# Side-chain choices for an antibody against a YbgC/FadM thioesterase

The antibody Fv described here covered several strands of a YbgC/FadM family acyl-CoA thioesterase, a turn between two of them, the start of a helix and the C-terminal tail. All structures and binding outcomes below were computed, and none was measured in an experiment.

Target: MSQKENFSYSIRVRYSEIDGQKIVFNAHYSTYIDIATTEYFRHVLGDRLQQLADDHSFDPVLRKITLEFIKPAKLDDVLDVFCRVTKLGKSSFELNHEIMRNDELLLKAEVVQVNYNMKSGRAQVIPRKIKDALSHFEKLDLSSF

Starting antibody: VH: QVQLQESGPGLVKPSETLSLTCTVSGFSISSNDWHWVRQAPGKGLEWLGVIDVGGFTIYNTPFTSRLTISVDTSKNQFSLKLSSVTAADTAVYYCAREENHPLDHWGQGTLVTVSS VL: EIVLTQSPDFQSVTPKEKVTITCRASQSVDNELHWYQQKPDQSPKLLIKHTSESASGIPSRFSGSGSGTDFTLTINSLEAEDAATYYCQQTYYLSETFGQGTKLEIK

The predicted pose of the binder on its target:
Amino acid sequence: MSQKENFSYSIRVRYSEIDGQKIVFNAHYSTYIDIATTEYFRHVLGDRLQQLADDHSFDPVLRKITLEFIKPAKLDDVLDVFCRVTKLGKSSFELNHEIMRNDELLLKAEVVQVNYNMKSGRAQVIPRKIKDALSHFEKLDLSSF
Amino acid sequence: QVQLQESGPGLVKPSETLSLTCTVSGFSISSNDWHWVRQAPGKGLEWLGVIDVGGFTIYNTPFTSRLTISVDTSKNQFSLKLSSVTAADTAVYYCAREENHPLDHWGQGTLVTVSS
Amino acid sequence: EIVLTQSPDFQSVTPKEKVTITCRASQSVDNELHWYQQKPDQSPKLLIKHTSESASGIPSRFSGSGSGTDFTLTINSLEAEDAATYYCQQTYYLSETFGQGTKLEIK
Repeated sequence: MSQKENFSYSIRVRYSEIDGQKIVFNAHYSTYIDIATTEYFRHVLGDRLQQLADDHSFDPVLRKITLEFIKPAKLDDVLDVFCRVTKLGKSSFELNHEIMRNDELLLKAEVVQVNYNMKSGRAQVIPRKIKDALSHFEKLDLSSF
Repeated sequence: QVQLQESGPGLVKPSETLSLTCTVSGFSISSNDWHWVRQAPGKGLEWLGVIDVGGFTIYNTPFTSRLTISVDTSKNQFSLKLSSVTAADTAVYYCAREENHPLDHWGQGTLVTVSS
Repeated sequence: EIVLTQSPDFQSVTPKEKVTITCRASQSVDNELHWYQQKPDQSPKLLIKHTSESASGIPSRFSGSGSGTDFTLTINSLEAEDAATYYCQQTYYLSETFGQGTKLEIK
């Protein structure tokens, strides 16, 4: 991709996140991914994000997360957590994540989230404005083969 | 070009399960959302449900207990199963592709008759 | 459930005339209202998406307008081939719904 904007969010590993082997306990990687995903939506959607959450129009929840651990992170590492949307569906969407320390890949993730309406307890349509913003930012061509 | 083709038995007995398959050609099924819509003879269109790119299914409320939509990516197909059918389920059944909400491609439709 | 009510249910029309079909939603569906044409013994065909955007290959005599709860499909100069049943669809809420249809016949 000749014009690619790779969103990332930098997180410094904290003392409370390491285990007895002095590496990050595996569960915290999902927290880093969640933080980066929130910042990704804030970046792409701006002030619209709060409005849509307030009226329950866009309130995604985690459906599935798959983590591939490649190398461990350690105390005081600065992790660049990359986030991009790769597919947009009626109510669900897919994200890919990579966690980098400088140029070194530590983890890959694939995530499925579903837009839920908490009042109805049911999935709801991802608003067109959200799909358009994400598609434009990621330059997705949903009709191409 | 995208083409959709419904297939399955045209006659189903009451209380049995109606089972249809939509074969998609000219496009990868994993890239879009896929719908089932039906039309009873002489009546209007009735939305049944959708399976989206993440594999999540949403069914029209009257059908939530009887309807299953599934996808087989290896065959580029998606399917409909409707259990416990009655004569009221006699209709032409259409599969359709969603493109950013509207249904831009439709199958030719297949008539399923529920009769003793 | 969002109910879409079309008007009229049926209309007999003369070629070259302007035809207007309305669709009223029971709640706002923003601009998520789409129009389909279904000729006898054929599958529906997408005409207008998102209220006013023409689908690919649709003649310019078809146009859509409206917002919120009140929507209109207009055929500016009716041709004989436009004899069909027309449906509106909303995709703002789940379950998605269709209007009951408007049948146009040529006089």

Numbering is sequential along each chain. The prefixes H: and L: mark heavy- and light-chain residues, and unprefixed residues belong to the target. Each design was made from and compared with the parent, the best design up to that point.

## The rim at Arg122 and Arg128

The first design, H:Ile58Glu with L:Asn31Asp, ranked higher and became the parent. Both old side chains had only grazed the target, whereas H:Glu58 formed a salt bridge with Arg122 and L:Asp31 formed one with Arg128. Pairing acids with these arginines probably helped, though neither change was tested alone.

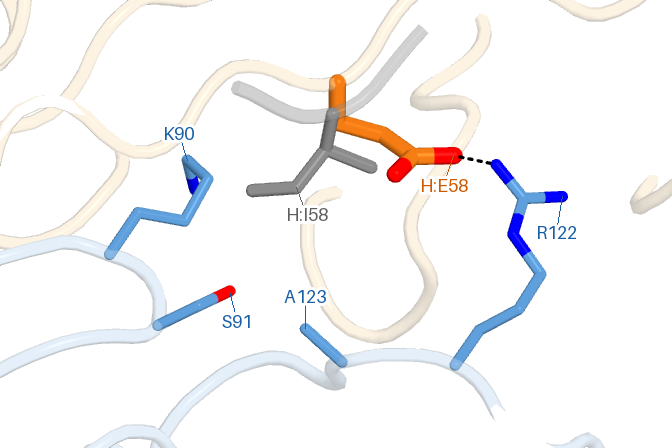
H:Ile58Glu near Lys90, Ser91 and Arg122, with the old side chain gray, the new one orange and target residues blue. Dashes in these pictures mark polar contacts in a single prediction; the description keeps to bonds found in a majority of the models.

Combining H:Ser31His, L:Glu53Trp and L:Leu94Trp was strongly disfavored by the calculation. In the parent, L:Leu94 rested against Lys90 and Val125, while the other two residues brushed Ser144 and Arg128, respectively. The added rings may have been too bulky, but no reliable complex was predicted in which to check.

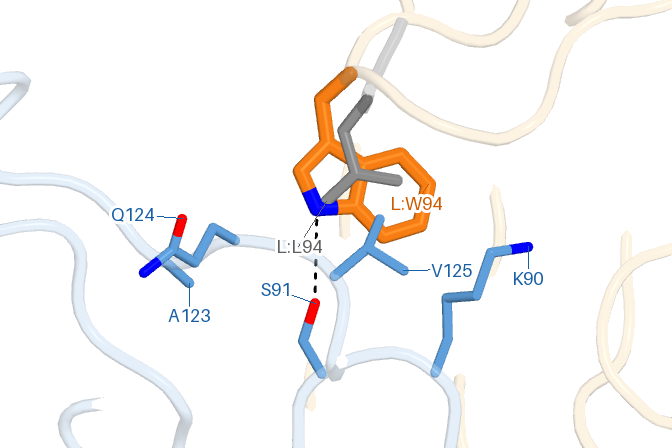
L:Leu94Trp beside Lys90, Gln124 and Val125.

## CDR-H2 and the strands

A design with H:Ser30Thr, H:Val53Pro and L:Asp31Tyr ranked far lower. The changes affected a backbone hydrogen bond from H:Ser30 to Lys87, the packing of H:Val53 along Lys87 to Gly89, and a salt bridge to Arg128. Proline may have distorted CDR-H2, but the antibody could not be placed with confidence, so the cause remained open.

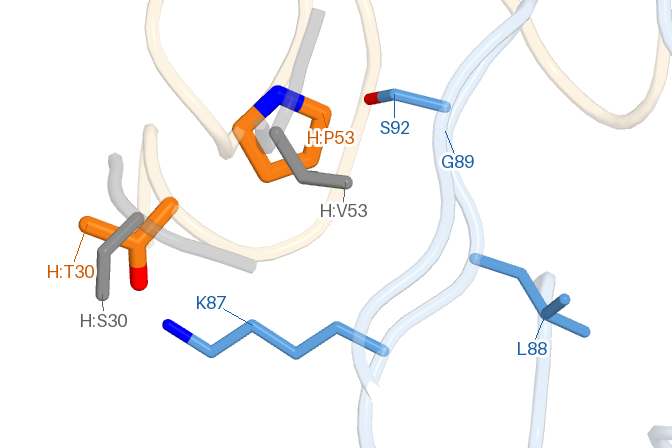
H:Val53Pro and H:Ser30Thr near Lys87, Leu88 and Gly89.

Pairing H:Phe56Leu with L:Glu96Leu left the ranking about the same, and the parent was kept. H:Phe56 had touched Ser91 and Ala123; its replacement reached Arg63, Ser91, Ser92 and Val114, and the H:Tyr59 backbone gained a hydrogen bond to Arg122. These gains may have offset the lost salt bridge between L:Glu96 and Lys90.

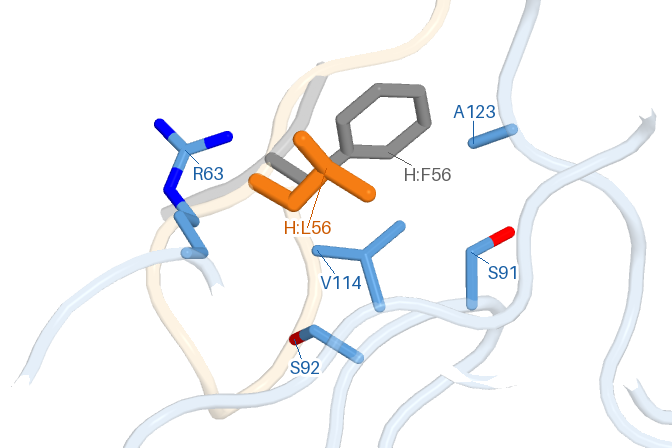
H:Phe56Leu among Arg63, Ser91, Ser92 and Val114.

H:Phe56Val alone was favored by the calculation and carried forward. Valine lay against Arg63, and nearby H:Glu58 gained a hydrogen bond to the Ala123 backbone. H:Asn32 also met Phe145, while H:Val53 lost Lys87. A compact side chain plausibly let the loop settle better against the strands.

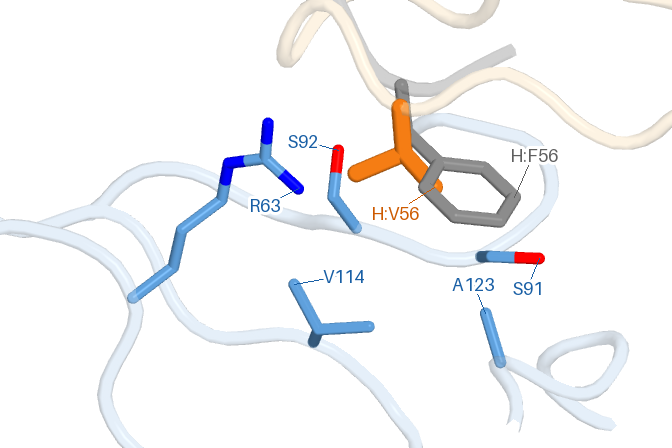
H:Phe56Val with Arg63, Ser91 and Ala123.

## CDR-H3, the tail and neighboring contacts

Together, H:Glu58Leu, H:Glu99Thr and H:His101Asp ranked higher, giving a new parent. H:Thr99 kept the contact with Ser143, added Ser144 and hydrogen-bonded to the Leu142 backbone. However, H:Leu58 gave up the Arg122 salt bridge, and H:Asp101 made no lasting contact where histidine had touched Val125 and Arg128. The contacts alone did not explain the net gain.

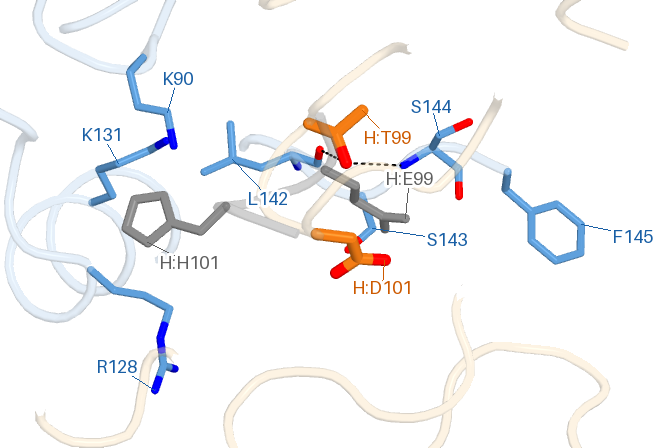
H:Glu99Thr and H:His101Asp near Arg128, Leu142, Ser143 and Ser144.

The calculation was indifferent to H:Val56Leu, H:Glu98Asp and L:Asp31Asn, which were not kept. H:Leu56 held Val114 but lost Arg63, the shorter H:Asp98 still paired with Lys90, and L:Asn31 let go of Arg128. Gains elsewhere, including a hydrogen bond from H:Asn100 to Lys131, may have compensated.

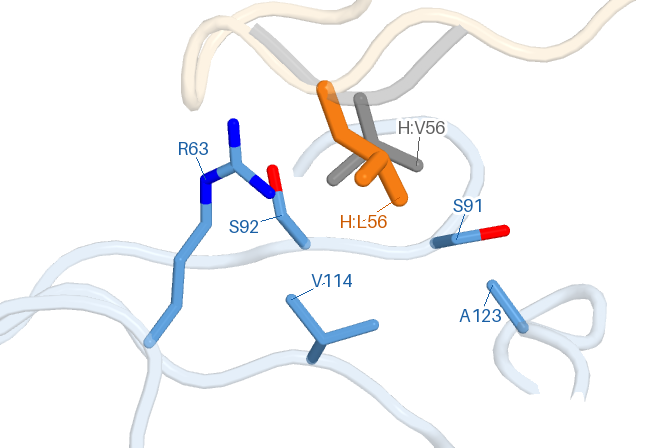
H:Val56Leu beside Arg63 and Val114.

H:Thr99Gly on its own ranked level with the parent, so threonine stayed. Glycine lost the hydrogen bond and most of the packing on the tail, but H:Val2 picked up Phe145 and H:Asn100 picked up Ser143. The tail apparently could be held in more than one way.

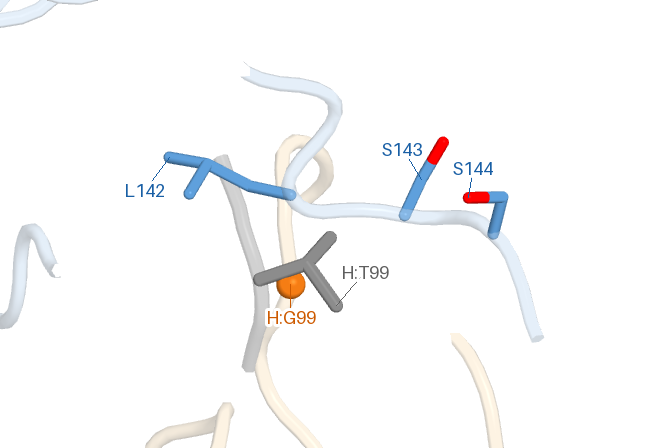
H:Thr99Gly beside Leu142, Ser143 and Ser144.

When H:Thr99Gly was joined by L:Glu32Phe and L:Thr51Val, the design ranked lower. L:Phe32 lay against Arg128 in place of a salt bridge, although L:Glu53 now paired with that arginine. Neither H:Gly99 nor L:Val51 held the target. Since glycine alone had been neutral, the light-chain changes were the likelier cause, perhaps through the lost charge.

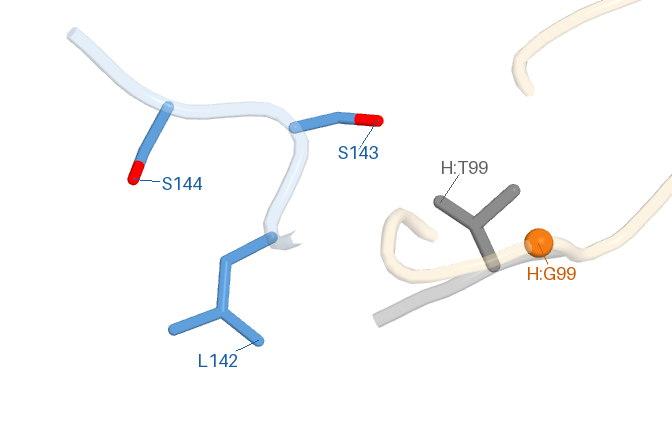
H:Thr99Gly and the target segment from Leu142 to Ser144.

## Around the Lys90 turn

The calculation disfavored H:Gly54Tyr with H:Thr99Val. Tyrosine spread across Lys87, Ser92, Phe93, Glu94 and Val112, with hydrogen bonds to Arg63 and Glu94. Yet glycine's backbone bond to Ser92 disappeared, as did threonine's bond to Leu142 and the L:Glu32 salt bridge. The extra packing seemingly failed to repay the polar contacts lost.

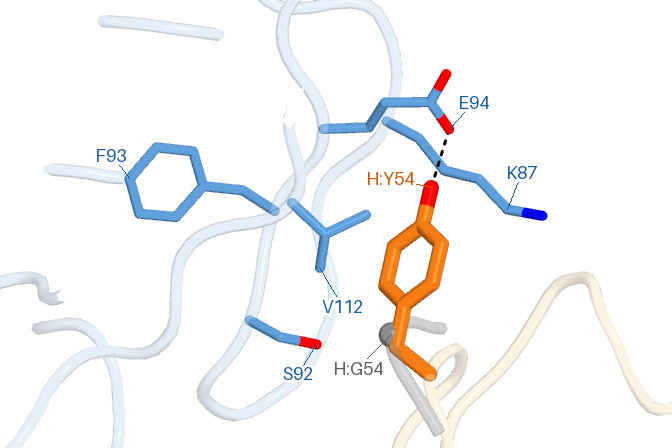
H:Gly54Tyr with Lys87, Ser92, Glu94 and Val112.

H:Ser31Asn with H:Leu58Glu was favored, and both changes entered the parent. H:Asn31 only skimmed Lys87 and Leu88, where serine had made no stable contact. Glutamate replaced a loosely engaged leucine and restored the Arg122 salt bridge. That bridge was a plausible contributor, as in the first design, although L:Leu94 and H:Thr99 also gained packing.

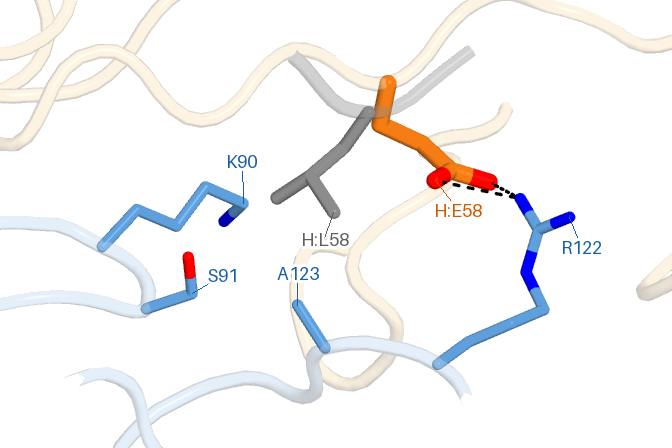
H:Leu58Glu near Arg122 and Ala123.

With H:Asp101His and L:Glu96Leu, the design ranked far lower. Histidine regained Val125 and Arg128 and bonded to the Ile126 backbone. Against that, the L:Glu96 salt bridge to Lys90 vanished, along with heavy-chain hydrogen bonds to Lys87, Ser91 and Arg63. Each new residue had been tolerated in an earlier setting, so the penalty may have depended on their combination or surroundings.

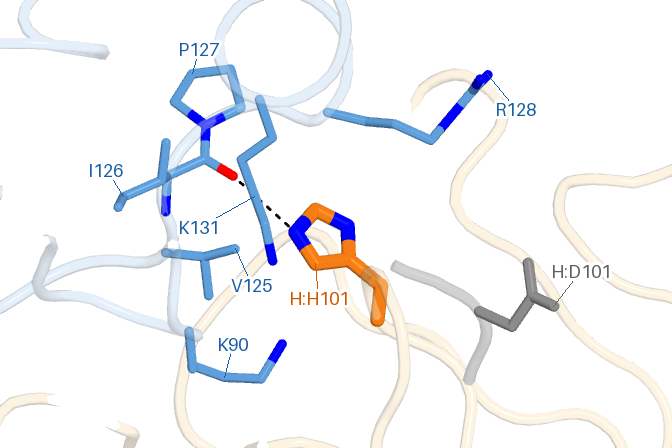
H:Asp101His near Val125, Ile126 and Arg128, with the old antibody overlaid on the new pose.

## The tip of CDR-H2

The set H:Asn31Glu, H:Gly54Asp and H:Val56Ile was disfavored. H:Glu31 gained a salt bridge to Lys87, and isoleucine kept valine's partners. H:Asp54, however, sat close to the like-charged Glu94, and hydrogen bonds to Arg63, Lys87 and Ser91 were lost. Repulsion may have added to the cost of fitting a side chain where glycine had been.

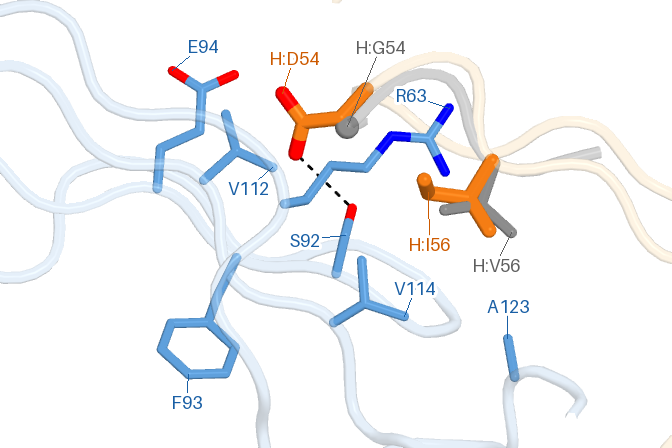
H:Gly54Asp and H:Val56Ile among Arg63, Ser92, Glu94 and Val114.

The single change H:Val53Ser ranked lower. Serine traded valine's packing along Lys87, Leu88 and Gly89 for a hydrogen bond to the Gly89 backbone, and neighboring bonds to Lys87 and Arg63 disappeared. Nonpolar packing here appeared to be worth more than the new polar contact.

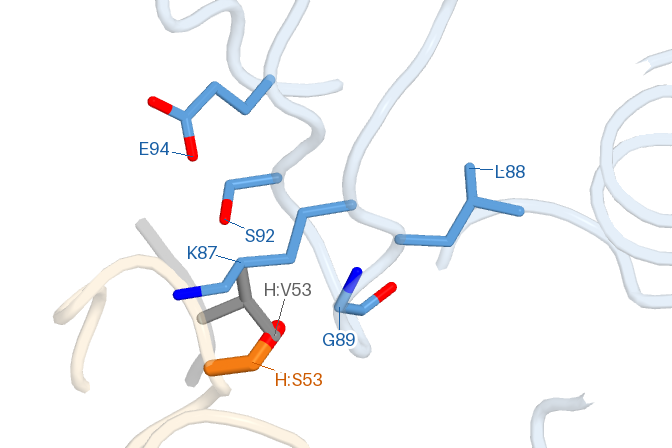
H:Val53Ser beside Lys87, Leu88 and Gly89.

A design carrying H:Gly54Pro, H:Asn100Phe and H:Asp104Thr was disfavored by the calculation. Proline touched Ser92, Phe93 and Val112 but lost glycine's backbone bonds to Arg63 and Ser92, possibly because it is rigid and lacks an amide hydrogen. H:Phe100 lay against Leu142 and Ser143, giving up Arg128 and a hydrogen bond to Asp132. Neither residue at H:104 engaged the target steadily.

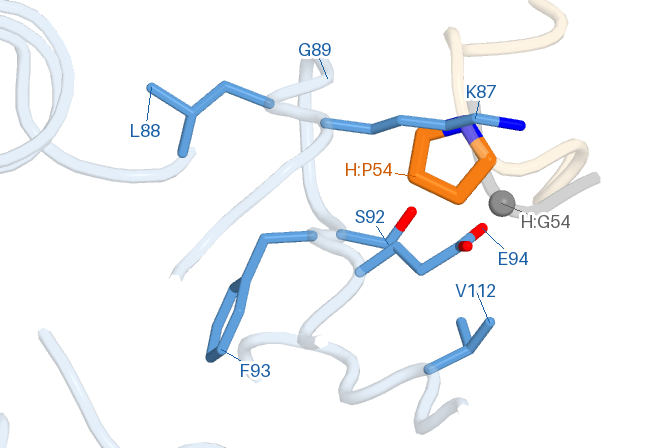
H:Gly54Pro with Ser92, Phe93 and Val112.

## The whole interface

The best design was the parent formed by H:Ser31Asn and H:Leu58Glu. It ranked far higher than the start and had a confidently predicted interface. Relative to the start, it carried H:Ser31Asn, H:Phe56Val, H:Ile58Glu, H:Glu99Thr, H:His101Asp and L:Asn31Asp.

Its sequence: VH: QVQLQESGPGLVKPSETLSLTCTVSGFSISNNDWHWVRQAPGKGLEWLGVIDVGGVTEYNTPFTSRLTISVDTSKNQFSLKLSSVTAADTAVYYCARETNDPLDHWGQGTLVTVSS VL: EIVLTQSPDFQSVTPKEKVTITCRASQSVDDELHWYQQKPDQSPKLLIKHTSESASGIPSRFSGSGSGTDFTLTINSLEAEDAATYYCQQTYYLSETFGQGTKLEIK

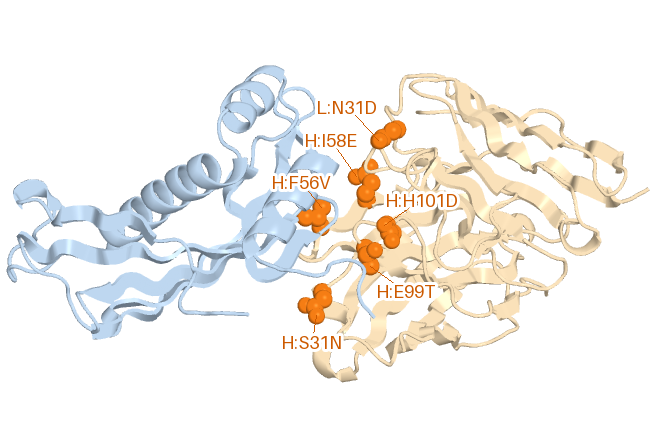
The final complex, with the target pale blue, the antibody pale orange and side chains that differ from the start as orange spheres.

The predictions favored acids facing the target's basic residues: H:Glu58 at Arg122, L:Asp31 and L:Glu32 at Arg128, and H:Glu98 and L:Glu96 at Lys90, although none was tested in isolation. H:Asp33 and H:Asp52, never varied, hydrogen-bonded to the Lys90 turn. Along the strands, single changes supported compact, nonpolar valines at H:53 and H:56. In CDR-H3, H:99 accepted threonine or glycine, and the best design kept a polar H:Asn100 facing Asp132.

The predictions argued against serine at H:53. Less certainly, because the changes came in groups, they also favored avoiding any replacement of H:Gly54, proline at the CDR-H2 tip, and aromatic rings in place of L:Leu94 or the light-chain acids around Arg128.